# Substitutions in a minibinder against a Vibrio recombinase family protein

The target was a recombinase family protein from Vibrio, possibly a single domain of it.

Target sequence: MTTYIYTRYSPKNKAHSDHLAALREAAPDALHFEDKIRGCVPPSEREAFQKLSNTIQSGDTIVMWWLTAFGRDFSQALNAIRALLEKGVTLKTVCEPLTFEPDSEQTKTLLALLSGYGNVQIQHRLLAAEQGRQAIKKQ

Starting minibinder: SFKEAKKLLKKLLGKFLSPKIVEQVLNIFFPPPGEKHSREVNEAFVKEMLRALQKRKPNVDEKEVEAIIEILKKSQ

This is the structural model for those sequences.
């Protein structure tokens, strides 16, 4: 069982040191895979994500800041999550702590609830609220 | 009120999800106090959430669902 950290940040931005610190606190011994790439690029086209995807085995865990690590469109992010779960991988978020476990009815129910969230297309508001919440916390 | 709807949602979701997961879901969909601009979004999202739950769990009590939706409508 191996734990990995996955991060993504835009080429024009610096990495979020606060997010990295929280991720390393949650998974101190995890190997870190990182893409410096625009969020609109699907995970299947990301160099580090491809390497991570080829490295993971059933029983492994991936820790990330939030669902937006896999895309700003929640539908695309949830599809990436489902594909990883089919490989037997557990996924965890840190911003709002969620755990997605393979072969779990609770995970299937959680994914269904999150898909309803994408249907109302409030992904932009969640991203803005997440960034605003961190900014308020710092201020 | 959103507080009443949130309480009923917690009870309904608790039949299918652990208390920890229910709390995490509710924190995403009902943001902390001080954010009052999400009422219309919360109603639409709660409706879609309940529809998705009903599809997966046919034993969901429709009266509980209707009560939650009605409370959200009155909160406008």
């Amino acid at each position: 069982m191996t734990t990995y950290i996955y991060t993504r940040y835009s080429p024009k931005n610096k990495a979020h040191s606060d997010h990295l610190a929280a991720l390393r606190e949650a998974a101190p011994d995890a190997l870190h895979f990182e893409d410096k790439i625009r969020g609109c690029v699907p995970p299947s086209e990301r160099e580090a994500f491809q390497k991570l995807s080829n490295t993971i085995q059933s029983g492994d865990t991936i820790v990330m800041w939030w669902l937006t690590a896999f895309g700003r469109d929640f539908s695309q992010a949830l599809n990436a999550i489902r594909a990883l779960l089919e490989k037997g991988v557990t996924l965890k978020t840190v911003c709002e702590p969620l755990t997605f476990e393979p072969d779990s009815e609770q995970t299937k129910t959680l994914l269904a609830l999150l898909s309803g969230y994408g249907n109302v297309q409030i992904q932009h508001r969640l991203l803005a609220a997440e960034q605003g919440r961190q900014a308020i916390k710092k201020q | 009120s959103f507080k009443e709807a949130k309480k009923l949602l917690k009870k309904l979701l608790g039949k299918f999800l652990s208390p920890k997961i229910v709390e995490q879901v509710l924190n995403i969909f009902f943001p902390p106090p001080g954010e009052k601009h999400s009422r219309e979004v919360n109603e639409a999202f709660v409706k879609e959430m309940l529809r998705a739950l009903q599809k997966r769990k046919p034993n969901v009590d429709e009266k509980e669902v209707e009560a939650i939706i009605e409370i959200l409508k009155k909160s406008q």

All structures, and all judgments of whether binding rose, fell or held, were computed rather than measured.

## 1. V41W

With V41W adopted, the binder was predicted to hold the target about as before. V41, in the binder's third helix, had no consistent target contact, whereas tryptophan reached target H124. That contact brought no evident benefit, and the starting design remained the current lead.

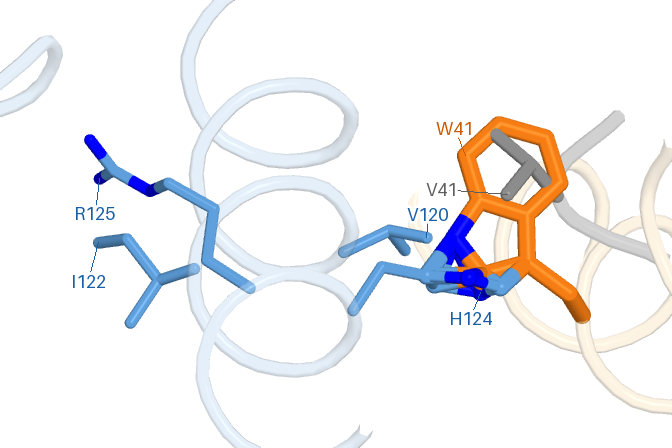
V41W near target V120, I122, H124 and R125, with the old side chain gray, the new one orange and target residues blue. Throughout, dashed lines are the polar contacts of just the one model drawn; the description keeps to bonds found in a majority of the models.

## 2. Q24S

Predicted binding improved after Q24S, and this mutant became the current lead. In the binder's second helix, glutamine had rested against target P97 and L98 and hydrogen-bonded to the P97 backbone. Serine kept that bond and the L98 contact while also meeting E96. Binder K20 and I21 gained contacts with target P97 and L110, respectively, although V25 and I28 lost some packing. A shorter polar side chain may have let the helix settle closer to this target loop.

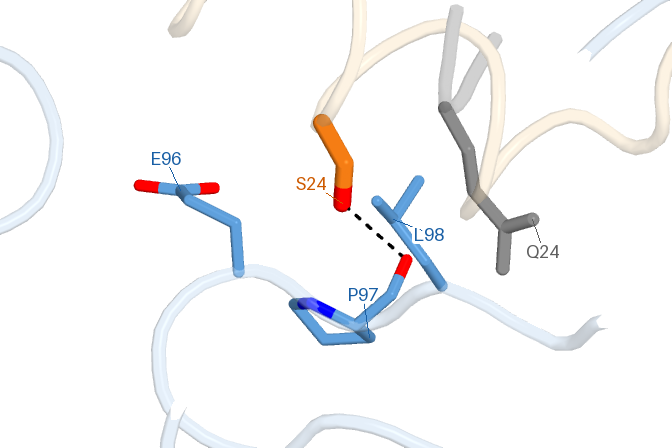
Q24S beside target E96, P97 and L98.

## 3. L53W

With L53W in place, the binder was predicted to underperform the current lead, so leucine stayed. In the third helix, L53 had only grazed target T109 and L113. Tryptophan pressed against both and against A112, but the binder shifted, and its F45 lost target Q121. Despite new contacts elsewhere, the large ring probably disturbed the overall fit.

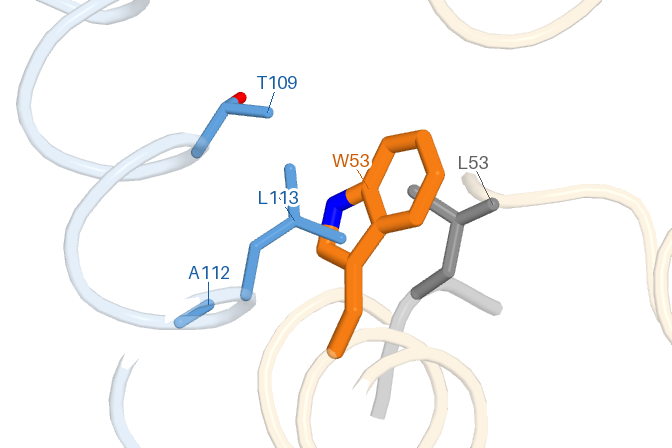
L53W beside target T109, A112 and L113.

## 4. L17N

The L17N mutant was predicted to bind far more weakly and was discarded. Leucine, in the loop after the binder's first helix, had lain against target Q106 and T109. With asparagine, no reliable binding arrangement emerged, so its contacts could not be assessed. Losing a nonpolar anchor was a plausible cause.

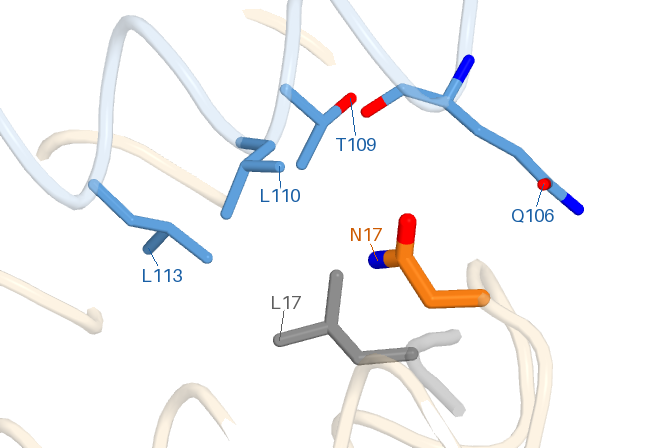
L17N near target Q106, T109, L110 and L113.

## 5. S24L

Modelled binding fell sharply after S24L, and serine was retained. Leucine still touched target L98 but lost the E96 contact and the hydrogen bond to the P97 backbone. Binder N27 also lost its hydrogen bond to E96, and K20 left P97. Glutamine and serine could both bond to this loop, which suggested that a nonpolar side chain left its polar groups poorly satisfied.

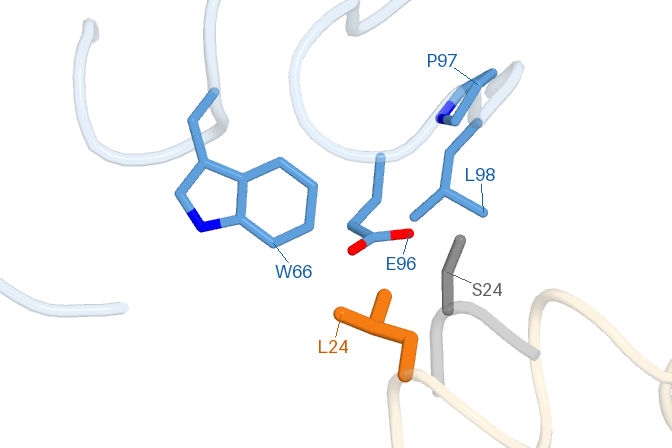
S24L near target W66, E96, P97 and L98.

## 6. L53A

Carrying L53A, the binder was predicted to fall far short of the current lead, and the substitution was dropped. Alanine only brushed target L113, while binder K57 lost its salt bridge to E105 and K20 lost P97. Leucine's own target contacts had been light, so it may have mattered by filling space and supporting its neighbors. Alanine seemed too small for that role, and tryptophan too large.

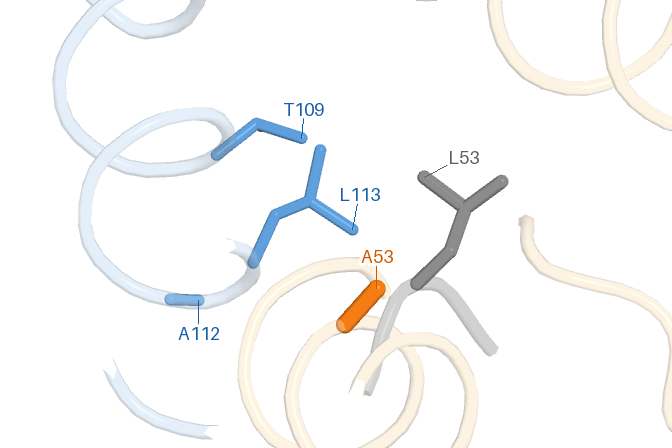
L53A beside target T109, A112 and L113.

## 7. F45Y

Once F45Y was introduced, the binder was expected to bind much as before. In the third helix, phenylalanine had contacted target Y117, Q121, I122 and R125. Tyrosine kept Y117 and Q121 and exchanged the others for V120. Either aromatic ring apparently served, with no hydrogen bond evident from the added hydroxyl. The current lead kept F45.

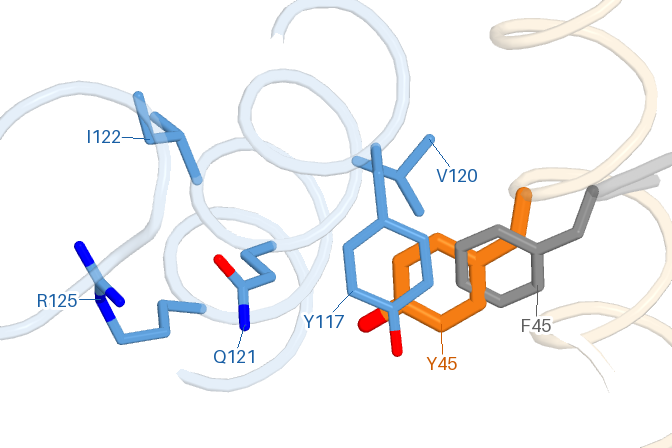
F45Y among target Y117, V120, Q121, I122 and R125.

## 8. L13M

Predicted binding was essentially unchanged after L13M, which was not carried forward. Leucine in the first helix had packed against target L113, which methionine merely skimmed. Binder A52 and R56 gained contacts with L113 and T109, respectively, perhaps offsetting this and other losses, including the salt bridge from binder K57 to target E105.

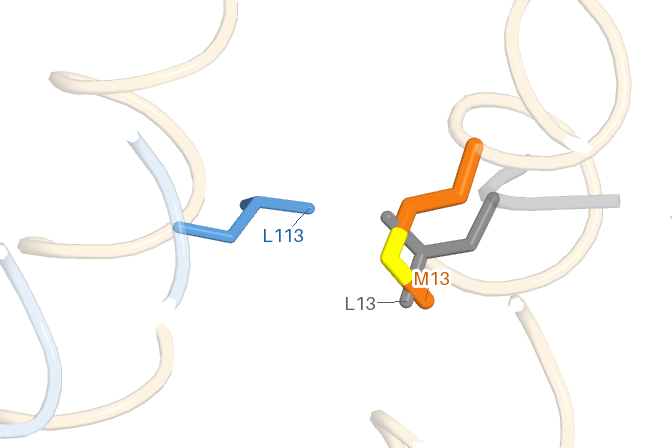
L13M beside target L113.

## 9. I21L

With I21L in place, the binder appeared in the models to match the current lead, which kept isoleucine. This second-helix residue had nestled against target L98, Q106 and L110. Leucine lost L110, and some packing elsewhere also disappeared, but similar size and hydrophobicity probably preserved enough of the fit.

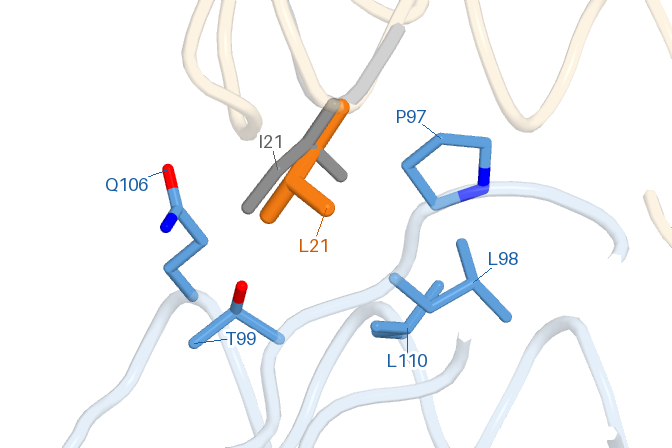
I21L near target P97, L98, Q106 and L110, with the old binder laid onto the new pose.

## 10. F16Y

The F16Y mutant was predicted to bind about as tightly as the current lead and was set aside. Phenylalanine, at the end of the first helix, had lightly touched target Q106 and T109, and tyrosine brushed only Q106. Binder S24 gained a hydrogen bond to E96 while K20 lost P97. The ring seemed too peripheral for a hydroxyl to matter.

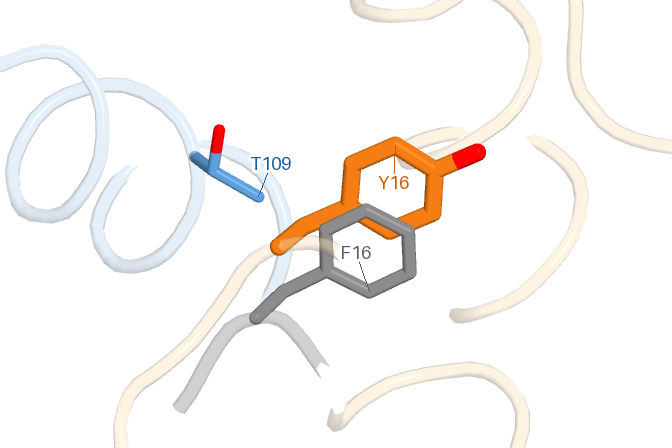
F16Y near target T109.

## 11. I28N

Computed binding declined after I28N, so isoleucine stayed. From the second helix, it had contacted the hydrophobic target residues W66 and L126. Asparagine touched W66 and E96 instead, and the binder moved, bringing its F29 against target F74 and L114. Those gains did not compensate, probably because a polar amide was a poorer partner for the tryptophan ring.

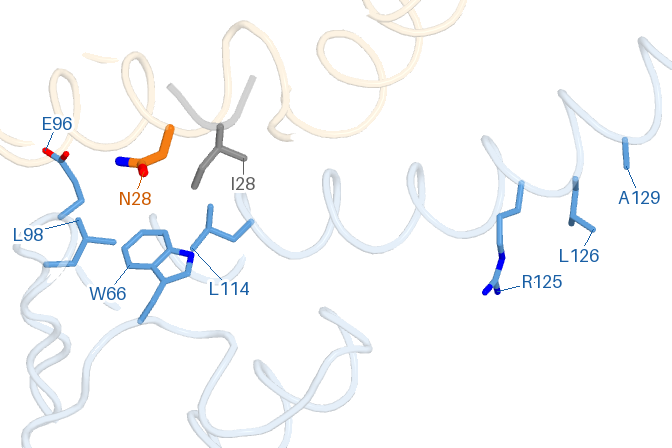
I28N near target W66, E96, L98 and L126.

## 12. A52K

With A52K in place, the binder was predicted to outbind the current lead and replaced it. Alanine in the third helix had scarcely reached target A112, L113 and G116. Lysine lay against A112 and G116, and binder E48 gained a hydrogen bond to target N119. No salt bridge to the target appeared, so the benefit may have come from lysine's long hydrocarbon stem covering these small residues.

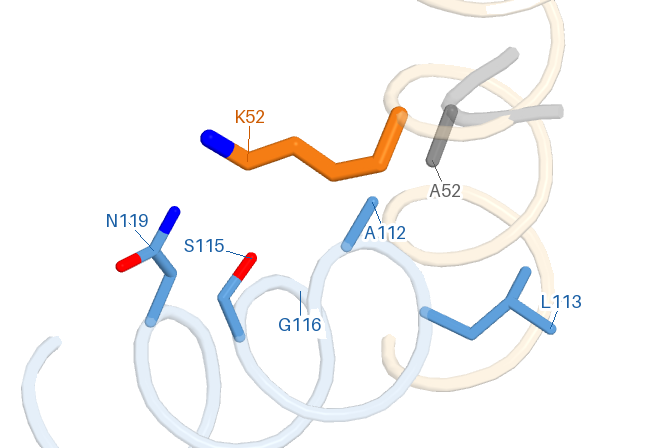
A52K beside target A112, L113, G116 and N119.

## 13. K3E

Once K3E was made, the binder was expected to hold the target as before. Neither residue at this first-helix position made lasting contact with the target, which probably explained why reversing the charge mattered so little. The current lead kept K3.

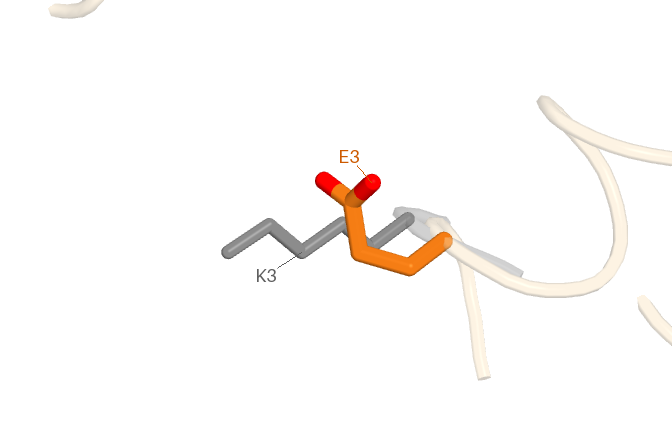
K3E, with no target residue close enough to be drawn.

## 14. L53W

Predicted binding dropped steeply when L53W was tried in the lead containing K52, and it was again rejected. Leucine had packed against target L113, and tryptophan added T109 and A112 but displaced the binder. Binder F29 lost target Y117, while E48 lost both V120 and its hydrogen bond to N119. Extra local contact apparently came at the expense of the wider interface.

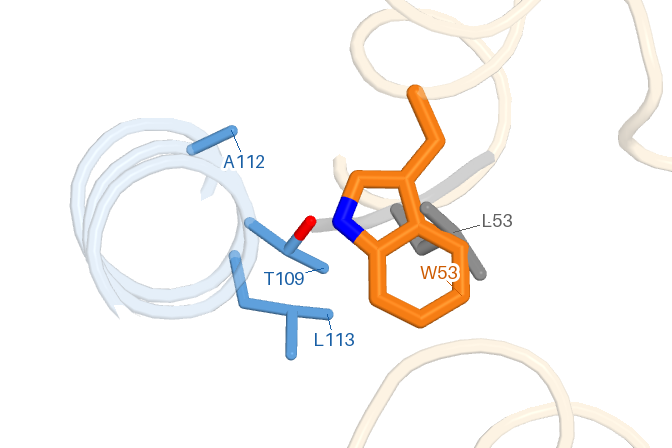
L53W beside target T109, A112 and L113.

## 15. K57H

Bearing K57H, the binder was predicted to surpass the current lead, and the substitution was kept. Lysine, in the loop after the third helix, had formed a salt bridge with target E105. Histidine instead hydrogen-bonded to target T109, and binder R56 gained both packing and a hydrogen bond there. Exposed salt bridges often contribute little, so these bonds to the threonine may have been worth more.

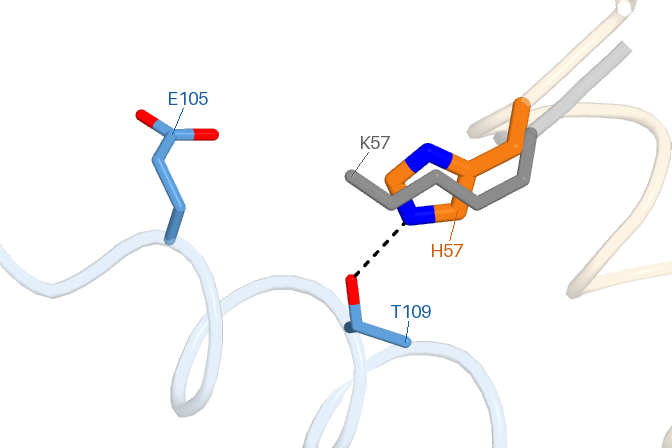
K57H near target E105 and T109.

## 16. H37P

The H37P mutant was predicted to bind much like the current lead and was not adopted. In the loop between the binder's second and third helices, neither histidine nor proline engaged the target consistently. The loop apparently tolerated proline's rigidity without benefiting from it.

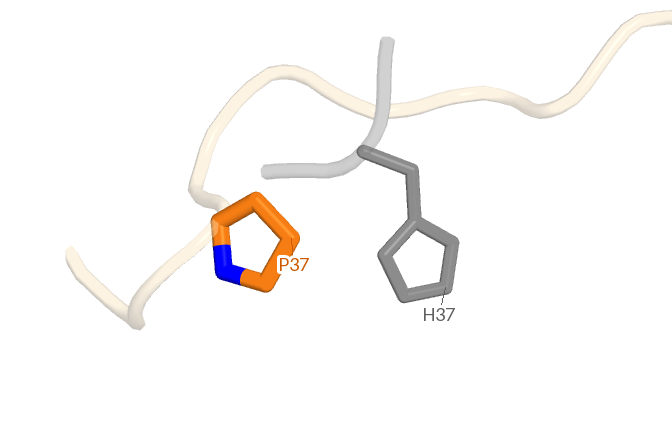
H37P, with the old binder laid onto the new pose and no target residue close enough to be drawn.

## The best design

The best design combined Q24S, A52K and K57H and was predicted, with a confidently modelled interface, to bind far better than the starting minibinder.

Final sequence: SFKEAKKLLKKLLGKFLSPKIVESVLNIFFPPPGEKHSREVNEAFVKEMLRKLQKRHPNVDEKEVEAIIEILKKSQ

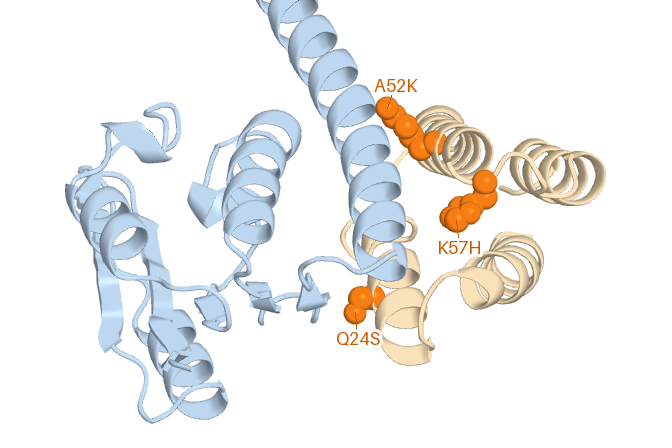
The final complex, with the target pale blue, the binder pale orange and the side chains that differ from the start as orange spheres.

## What this target wants from a binder

The predictions favored nonpolar side chains along the target helix running from E105 to H124 and on the surface beside it. Binder L17 covered Q106 and T109, I21 met L98 and L110, I28 lay against W66, M49 met L113, and F29 and F45 contacted Y117. Leucine was tolerated at binder position 21 and tyrosine at 45, while position 53 did best with leucine's intermediate size.

Around this core, the models preferred well-placed polar groups. Small S24, alongside N27, hydrogen-bonded to the target loop at E96 and P97. Binder E48 bonded to N119, and R56 and H57 to T109, with R56 also forming a salt bridge to E105. Position 52 benefited from a long side chain lying over target A112 and G116.

The predictions argued against asparagine at binder positions 17 and 28, leucine at 24, and either alanine or tryptophan at 53. More contact was not enough in itself: added bulk was favored only where it left the rest of the interface in place.